# An antibody Fv on an ASCH domain, change by change

The binder covers a mixed surface on an ASCH domain-containing protein from Bacillota. One side is a greasy helical patch around L14, A71 and V75, bordered by H76 and P79. The other is more polar: R18 and N21 in a loop, then N36, D59 and E112 on strands. VL sits mainly on the first and VH on the second, with I19 between them.

Target: MFALNFQSSHHEELLQSRIKNCTVRLGDLREVYAENSLVWITFGKKLSPRKKMYQAIIDKIHIKKFSQLTAEDLVHQNPTITTTEELIKFFETLYAKSISPNDIVSVIYFSEVLGE

The starting binder is an antibody Fv, each chain numbered sequentially from its own first residue.

Starting design: VH: EVQLVESGGGLVQPGGSLRLSCAASGFTIKYGFIHWVRKAPGKGLEWVARIDTYDGETRYADSVKGRFTISADTSKNTAYLQMNSLRAEDTAVYYCSRWLNTRGQIGWYWGQGTLVTVSS VL: DIQMTQSPSSLSASVGDRVTITCRASQDIDNFLAWYQEKPGKAPKLLIYSAIVLQSGVPSRFSGSRSGTDFTLTISSLQPEDFATYYCQQYLGYRLTFGQGTKVEIK

At the start, VH R103 pairs with D59 and VH W99 covers R18 and I19, while VL F32 and I52 rest on the greasy patch. All structures and outcomes here are a model's predictions; nothing was measured.

## Step 1: VH R98Y and VL N31T

Assuming the binder acquires R98Y in CDR-H3 and N31T in CDR-L1, the complex is predicted to be less stable. In the starting design, VH R98 forms a salt bridge with E112, although it also lies near the like-charged R18. VL N31 touches V75 and P79 and hydrogen-bonds to the P79 backbone. The variant's contacts can't be modelled reliably. Tyrosine has no charge to offer E112, which may contribute, but the two changes aren't separated. The starting design remains the running best.

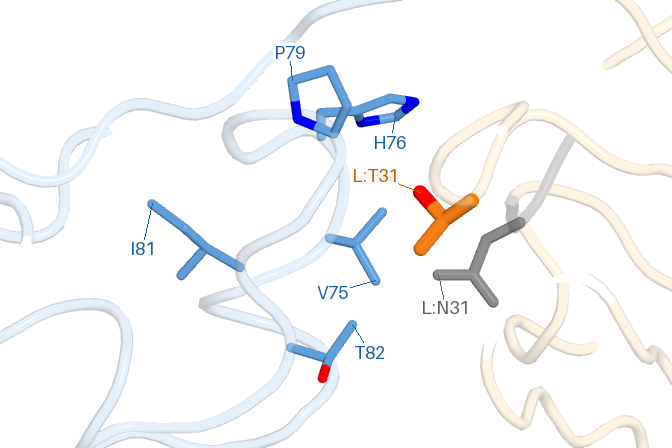
VL N31T near V75, H76 and P79, with the old side chain in gray, the new one in orange and the target's residues in blue. The close-ups each come from a single predicted structure, whose polar contacts are dashed; the text counts only contacts that most of the models share.

## Step 2: VH Y31R and VH W99I

Scoring Y31R in CDR-H1 with W99I in CDR-H3 suggests much better binding to the target. Y31 has only slight contact with R18 and M53. R31 lies against W40, its side chain hydrogen-bonds to the K52 backbone, and its own backbone bonds to Q16 and R18. W99 gives up a hydrogen bond to the R18 backbone and its contact with I19; I99 keeps only R18. The new polar contacts at position 31 probably outweigh that loss, though the pair was tested together. Both changes carry forward.

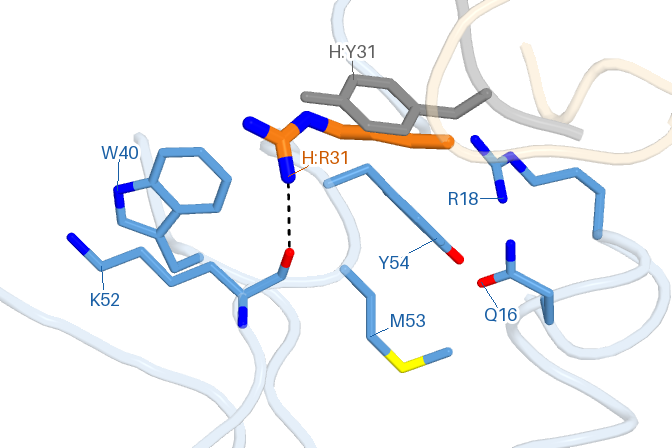
VH Y31R with the target's Q16, R18, W40, K52 and M53.

## Step 3: VH R31I and VH Y54D

Looking at R31I and Y54D, in CDR-H1 and CDR-H2, the predicted binding verdict is strongly unfavorable. In the running best, R31 makes the contacts just described and Y54 lies against K51. No dependable placement emerges for either replacement. Isoleucine's side chain can't hydrogen-bond to the K52 backbone, a likely part of the loss. Aspartate could in principle attract K51, yet any such gain doesn't rescue the pair. R31 and Y54 stay.

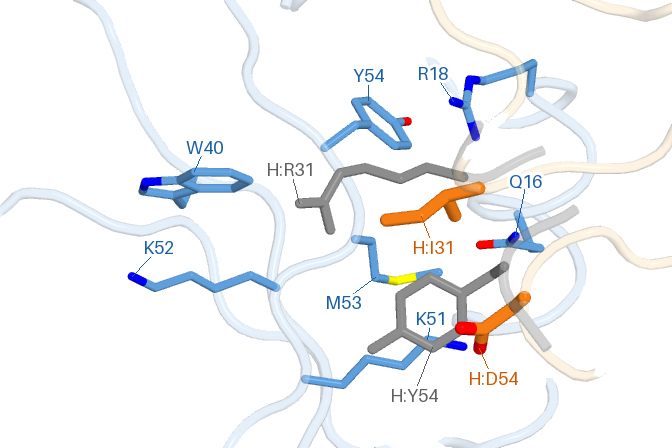
VH R31I and Y54D, laid onto the earlier design's pose, near W40, K51, K52 and M53.

## Step 4: VL D30S and VL I52F

Applied to this binder, D30S in CDR-L1 and I52F in CDR-L2 are together predicted to be beneficial for binding the target. D30 touches T80; S30 has only a loose hold on P79 and T80. I52 and F52 both cover A71 and V75, while neighboring VL V53 loses H76. The contact list therefore explains little of the gain. The larger aromatic ring may simply fill the greasy patch better. Both changes join the running best.

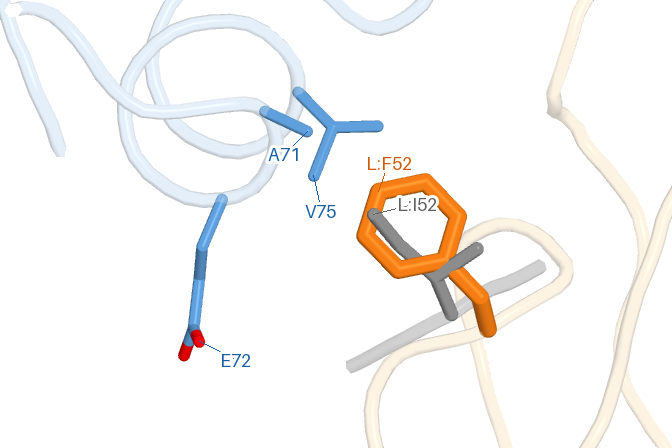
VL I52F against the target's A71, E72 and V75.

## Step 5: VH T102L and VH I106F

Assuming the binder acquires T102L and I106F, both in CDR-H3, the complex is predicted to be more stable. The residue at 102 moves its contact from L114 to E112. At 106, isoleucine touches I19 and N21, and phenylalanine adds H76. Nearby, I99 gains I19, N101 gains R18 and R103 regains I57, while R31 loses W40 and its K52 bond, and F27 loses L114. Phenylalanine's greater size plausibly accounts for the added reach to H76. Both changes are kept.

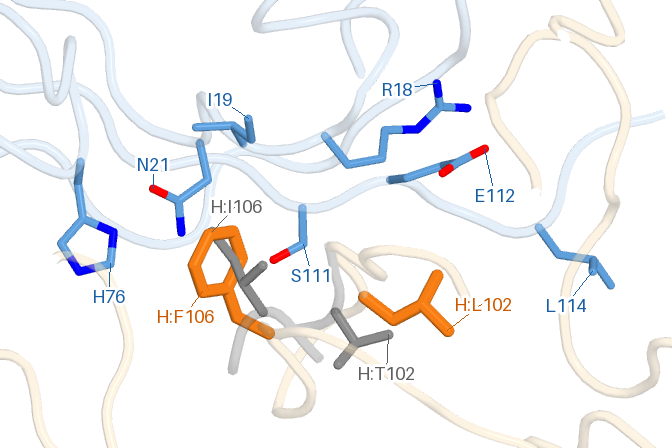
VH T102L and I106F among the target's I19, N21, H76, E112 and L114.

## Step 6: VH D52N and VH W108G

Scoring D52N in CDR-H2 with W108G in CDR-H3 suggests far poorer binding to the target. D52 hydrogen-bonds to Q16 and rests against it; W108 has no steady target contact. The variant's interface is too uncertain to read. Asparagine remains able to hydrogen-bond, whereas glycine removes a whole aromatic side chain, so W108G may do the harm indirectly, through the binder's own structure. The running best keeps D52 and W108.

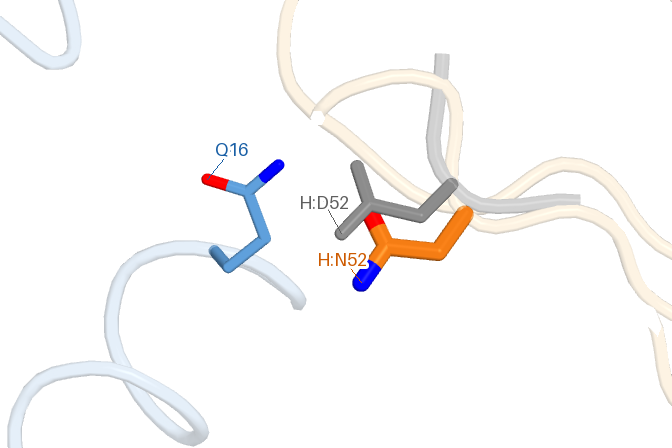
VH D52N, laid onto the earlier design's pose, beside the target's Q16.

## Step 7: VH L102S and VL V53N

Looking at L102S in CDR-H3 and V53N in CDR-L2, the predicted binding verdict is strongly unfavorable. L102 lies against E112 and V53 against E72. Both replacements are polar, and neither settles into a trustworthy position. Each trades a nonpolar side chain for one less suited to packing, which may weaken both edges of the interface, but the result can't be divided between them. Neither is carried forward.

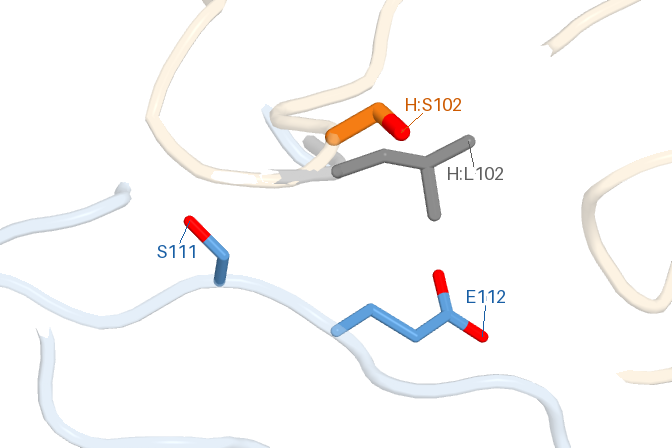
VH L102S, laid onto the earlier design's pose, near the target's S111 and E112.

## Step 8: VH F106E and VL N31M

Applied to this binder, F106E in CDR-H3 and N31M in CDR-L1 are together predicted to be highly detrimental to binding the target. F106 covers I19, N21 and H76, while N31 touches V75 and P79. The model gives no reliable contacts for the replacements. Putting a negative charge where an aromatic ring met I19 is a probable cost; methionine's share is unknown. F106 and N31 remain.

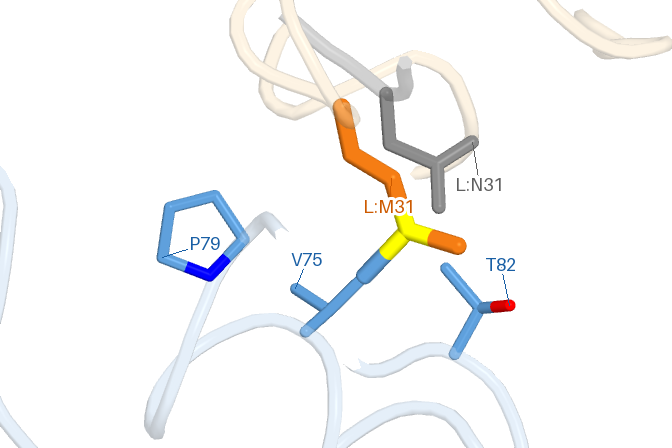
VL N31M near the target's V75, P79 and T82.

## Step 9: VH F27N and VH F106T

Assuming the binder acquires F27N in CDR-H1 and F106T in CDR-H3, the complex is predicted to be much less stable. F27 makes only marginal contact with L114, whereas F106 spans I19, N21 and H76. The new contacts are unresolved. Threonine is much smaller than phenylalanine and probably can't cover the same three residues, though F27N may also contribute. The running best is unchanged.

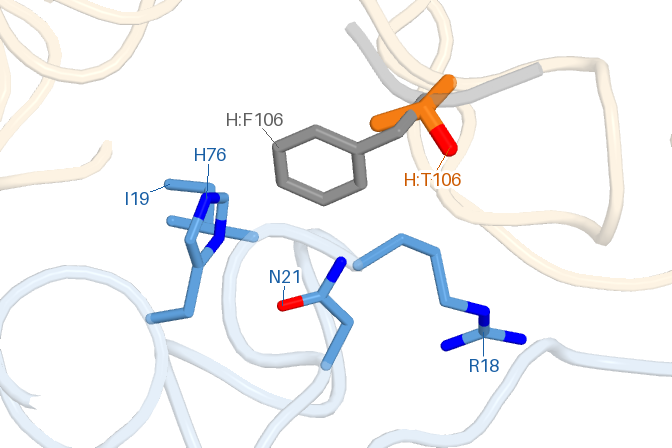
VH F106T near the target's R18, I19, N21 and H76.

## Step 10: VH F33Y, VH D52N and VL L33F

Scoring F33Y in CDR-H1, D52N in CDR-H2 and L33F in CDR-L1 suggests better binding to the target. F33 packs against E13, Q16 and S17; Y33 gives up E13 but gains a hydrogen bond to Q16. N52 keeps D52's bond to Q16 without the packing. VL position 33 has no steady target contact before or after. Tyrosine's added polar group may help, but three changes share the credit. D52N also appeared in step 6, so it can evidently be tolerated in a favorable combination. All three carry forward.

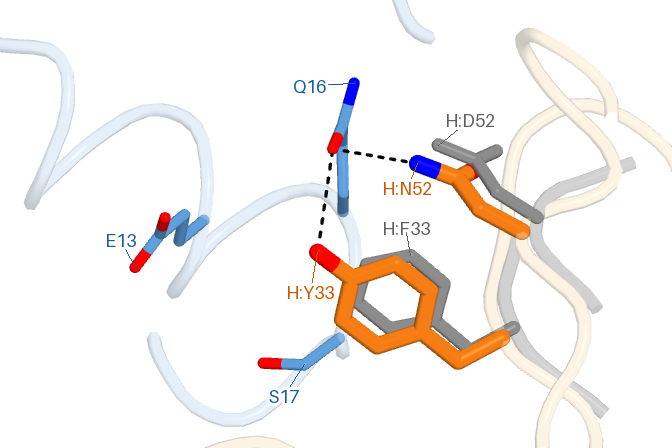
VH F33Y and D52N around the target's E13, Q16 and S17.

## Step 11: VH R98N and VH F106L

Looking at R98N and F106L, both in CDR-H3, the predicted binding verdict is strongly unfavorable. R98's only listed contact in the running best is an awkward one, its like charge near R18. F106 still covers I19, N21 and H76. The variant's own contacts are unclear. Relieving the repulsion evidently isn't enough to save the pair, and leucine's lack of an aromatic ring may matter. R98 and F106 stay.

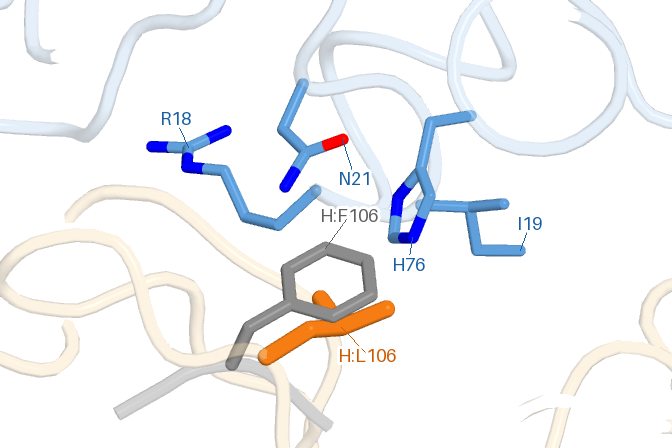
VH F106L near the target's R18, I19, N21 and H76.

## Step 12: VH G32R, VH N101R and VH R103K

Applied to this binder, G32R in CDR-H1 and N101R and R103K in CDR-H3 are together predicted to be highly detrimental to binding the target. G32 only grazes Q16 and R18. N101 hydrogen-bonds to the F110 backbone and pairs backbone to backbone with E112; R103 bonds to N36, touches I57 and forms a salt bridge with D59. None of the replacements can be placed with confidence. Lysine preserves the positive charge, so the bulk of the two new arginines may be the larger problem. None is kept.

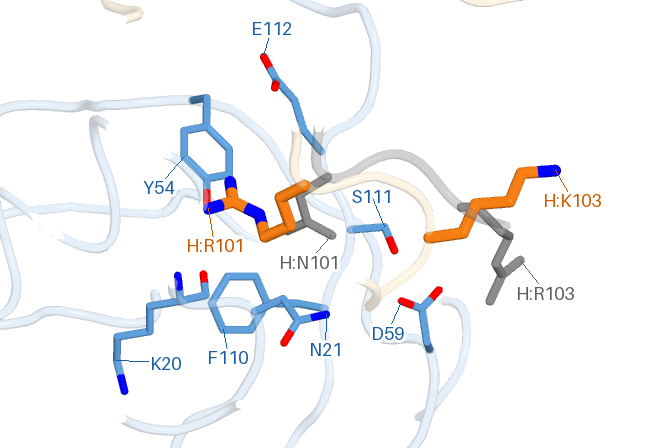
VH N101R and R103K, laid onto the earlier design's pose, near the target's D59, F110 and E112.

## Step 13: VH R103W and VL S50T

Assuming the binder acquires R103W in CDR-H3 and S50T in CDR-L2, the complex is predicted to be less stable. W103 packs against D59, K60 and Y109 but loses R103's bond to N36 and salt bridge with D59. T50 keeps V75 and adds P79. Elsewhere, Y33 gains a bond to E13, while F106 loses H76 and L102 loses E112. Tryptophan can't replace the lost charge pairing, the likeliest cost here. R103 and S50 remain.

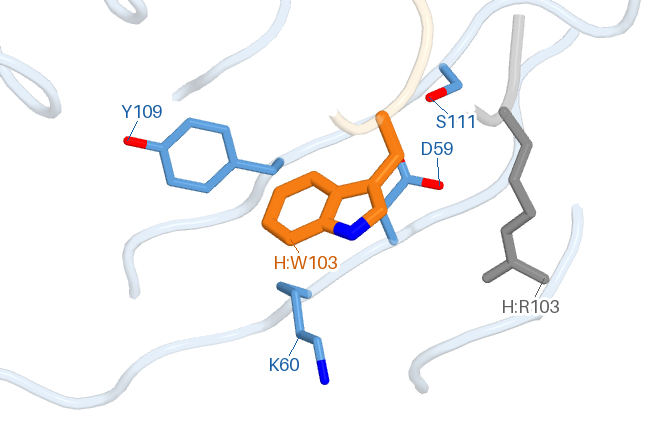
VH R103W near the target's D59, K60 and Y109, with the old binder laid onto the new pose.

## Step 14: VH F106L and VL S50V

Scoring F106L in CDR-H3 with S50V in CDR-L2 suggests poorer binding to the target. L106 keeps I19 but loses N21 and H76. V50 holds V75 and gains P79. R31 gains bonds to Q16 and the K52 backbone but loses its salt bridge with E116. Leucine's smaller, nonaromatic side chain fits the reduced contact at 106, although S50V isn't cleared of blame. The running best stands.

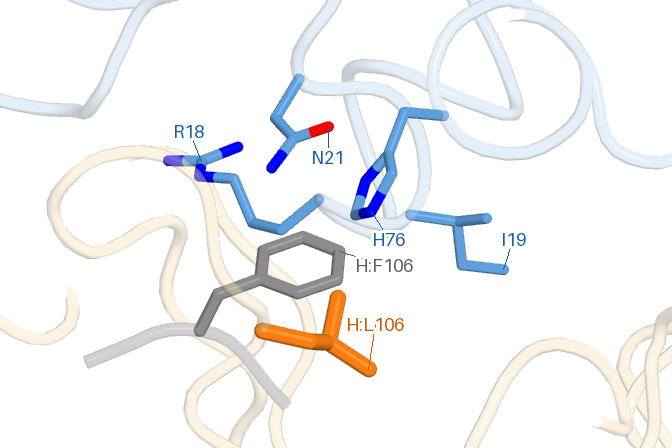
VH F106L near the target's R18, I19, N21 and H76.

## Step 15: VH R103T, VL F32M and VL F52I

Looking at R103T in CDR-H3, F32M in CDR-L1 and F52I in CDR-L2, the predicted binding verdict is strongly unfavorable. T103 keeps only faint contact with I57, D59 and S111. M32 retains I19, P79 and T80 but loses L14; I52 retains A71 and V75 but loses E72. The missing positive charge opposite D59 is probably a major cost, with two aromatic rings gone besides. All three original residues stay.

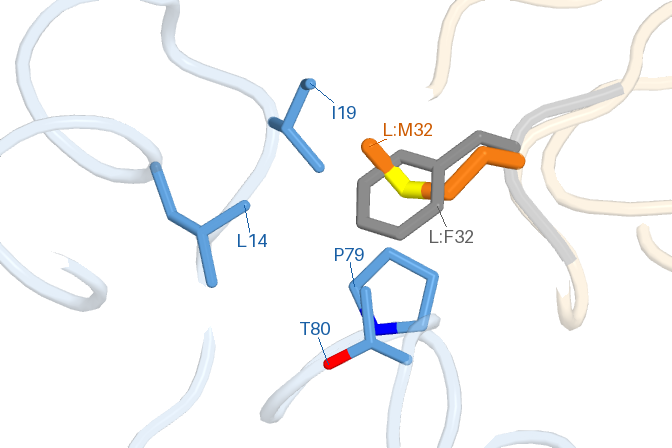
VL F32M near the target's L14, I19, P79 and T80.

## Step 16: VH G32W, VL S50Q and VL F52G

Applied to this binder, G32W in CDR-H1 and S50Q and F52G in CDR-L2 are together predicted to be highly detrimental to binding the target. G32 has marginal contact with Q16 and R18, S50 meets V75, and F52 covers A71, E72 and V75. The model can't settle the new interface. Glycine has no side chain to cover the greasy patch, a probable part of the loss. None of the three is adopted.

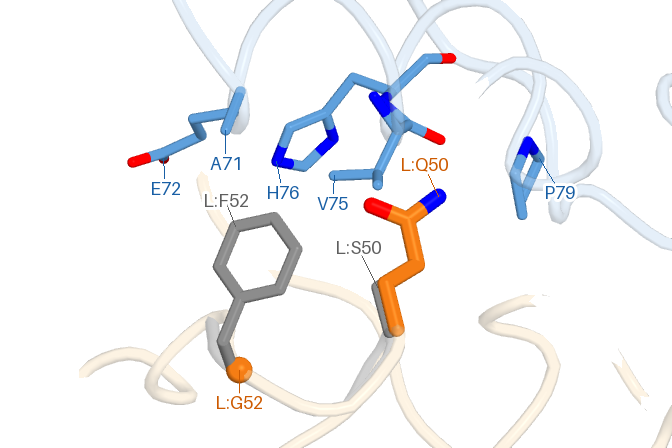
VL S50Q and F52G, laid onto the earlier design's pose, near the target's A71, E72, V75 and P79.

## The best design

The overall best is the design reached in step 10, predicted to bind far better than the start. It carries VH Y31R, F33Y, D52N, W99I, T102L and I106F, with VL D30S, L33F and I52F.

Final design: VH: EVQLVESGGGLVQPGGSLRLSCAASGFTIKRGYIHWVRKAPGKGLEWVARINTYDGETRYADSVKGRFTISADTSKNTAYLQMNSLRAEDTAVYYCSRILNLRGQFGWYWGQGTLVTVSS VL: DIQMTQSPSSLSASVGDRVTITCRASQDISNFFAWYQEKPGKAPKLLIYSAFVLQSGVPSRFSGSRSGTDFTLTISSLQPEDFATYYCQQYLGYRLTFGQGTKVEIK

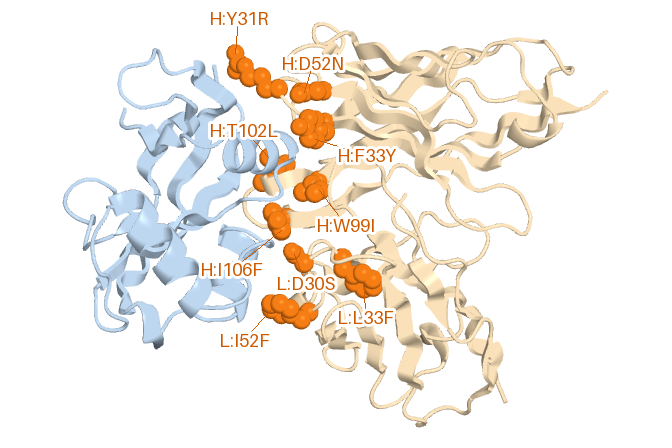
The whole final complex, with the target in pale blue, the binder in pale orange and the side chains that differ from the start as orange spheres.

## What this target wants from a binder

The predictions favor a large aromatic at VH 106, over I19, N21 and H76. Phenylalanine arrives in a favorable pair, and glutamate, threonine and leucine all appear in unfavorable sets. They also favor arginine at VH 103, facing D59 and N36: lysine, tryptophan and threonine each feature in a losing combination. At VH 31, arginine fares better than tyrosine or isoleucine in the sets tried.

On the helical patch, phenylalanine at VL 52 suits A71 and V75, and VL F32 is worth keeping over L14, I19 and P79. A nonpolar residue at VH 102 and asparagine at VL 31 look preferable to the alternatives tried. Near Q16, tyrosine at VH 33 and asparagine at VH 52 both supply hydrogen bonds.

What to avoid, on these predictions, is charge or small polar groups at VH 106, loss of the positive charge at VH 103, and bulk at VH G32. VH R98 is best left alone, though its contacts don't explain why. Since every step combined changes, these preferences belong to combinations, and testing each change singly would be the natural way to sharpen them.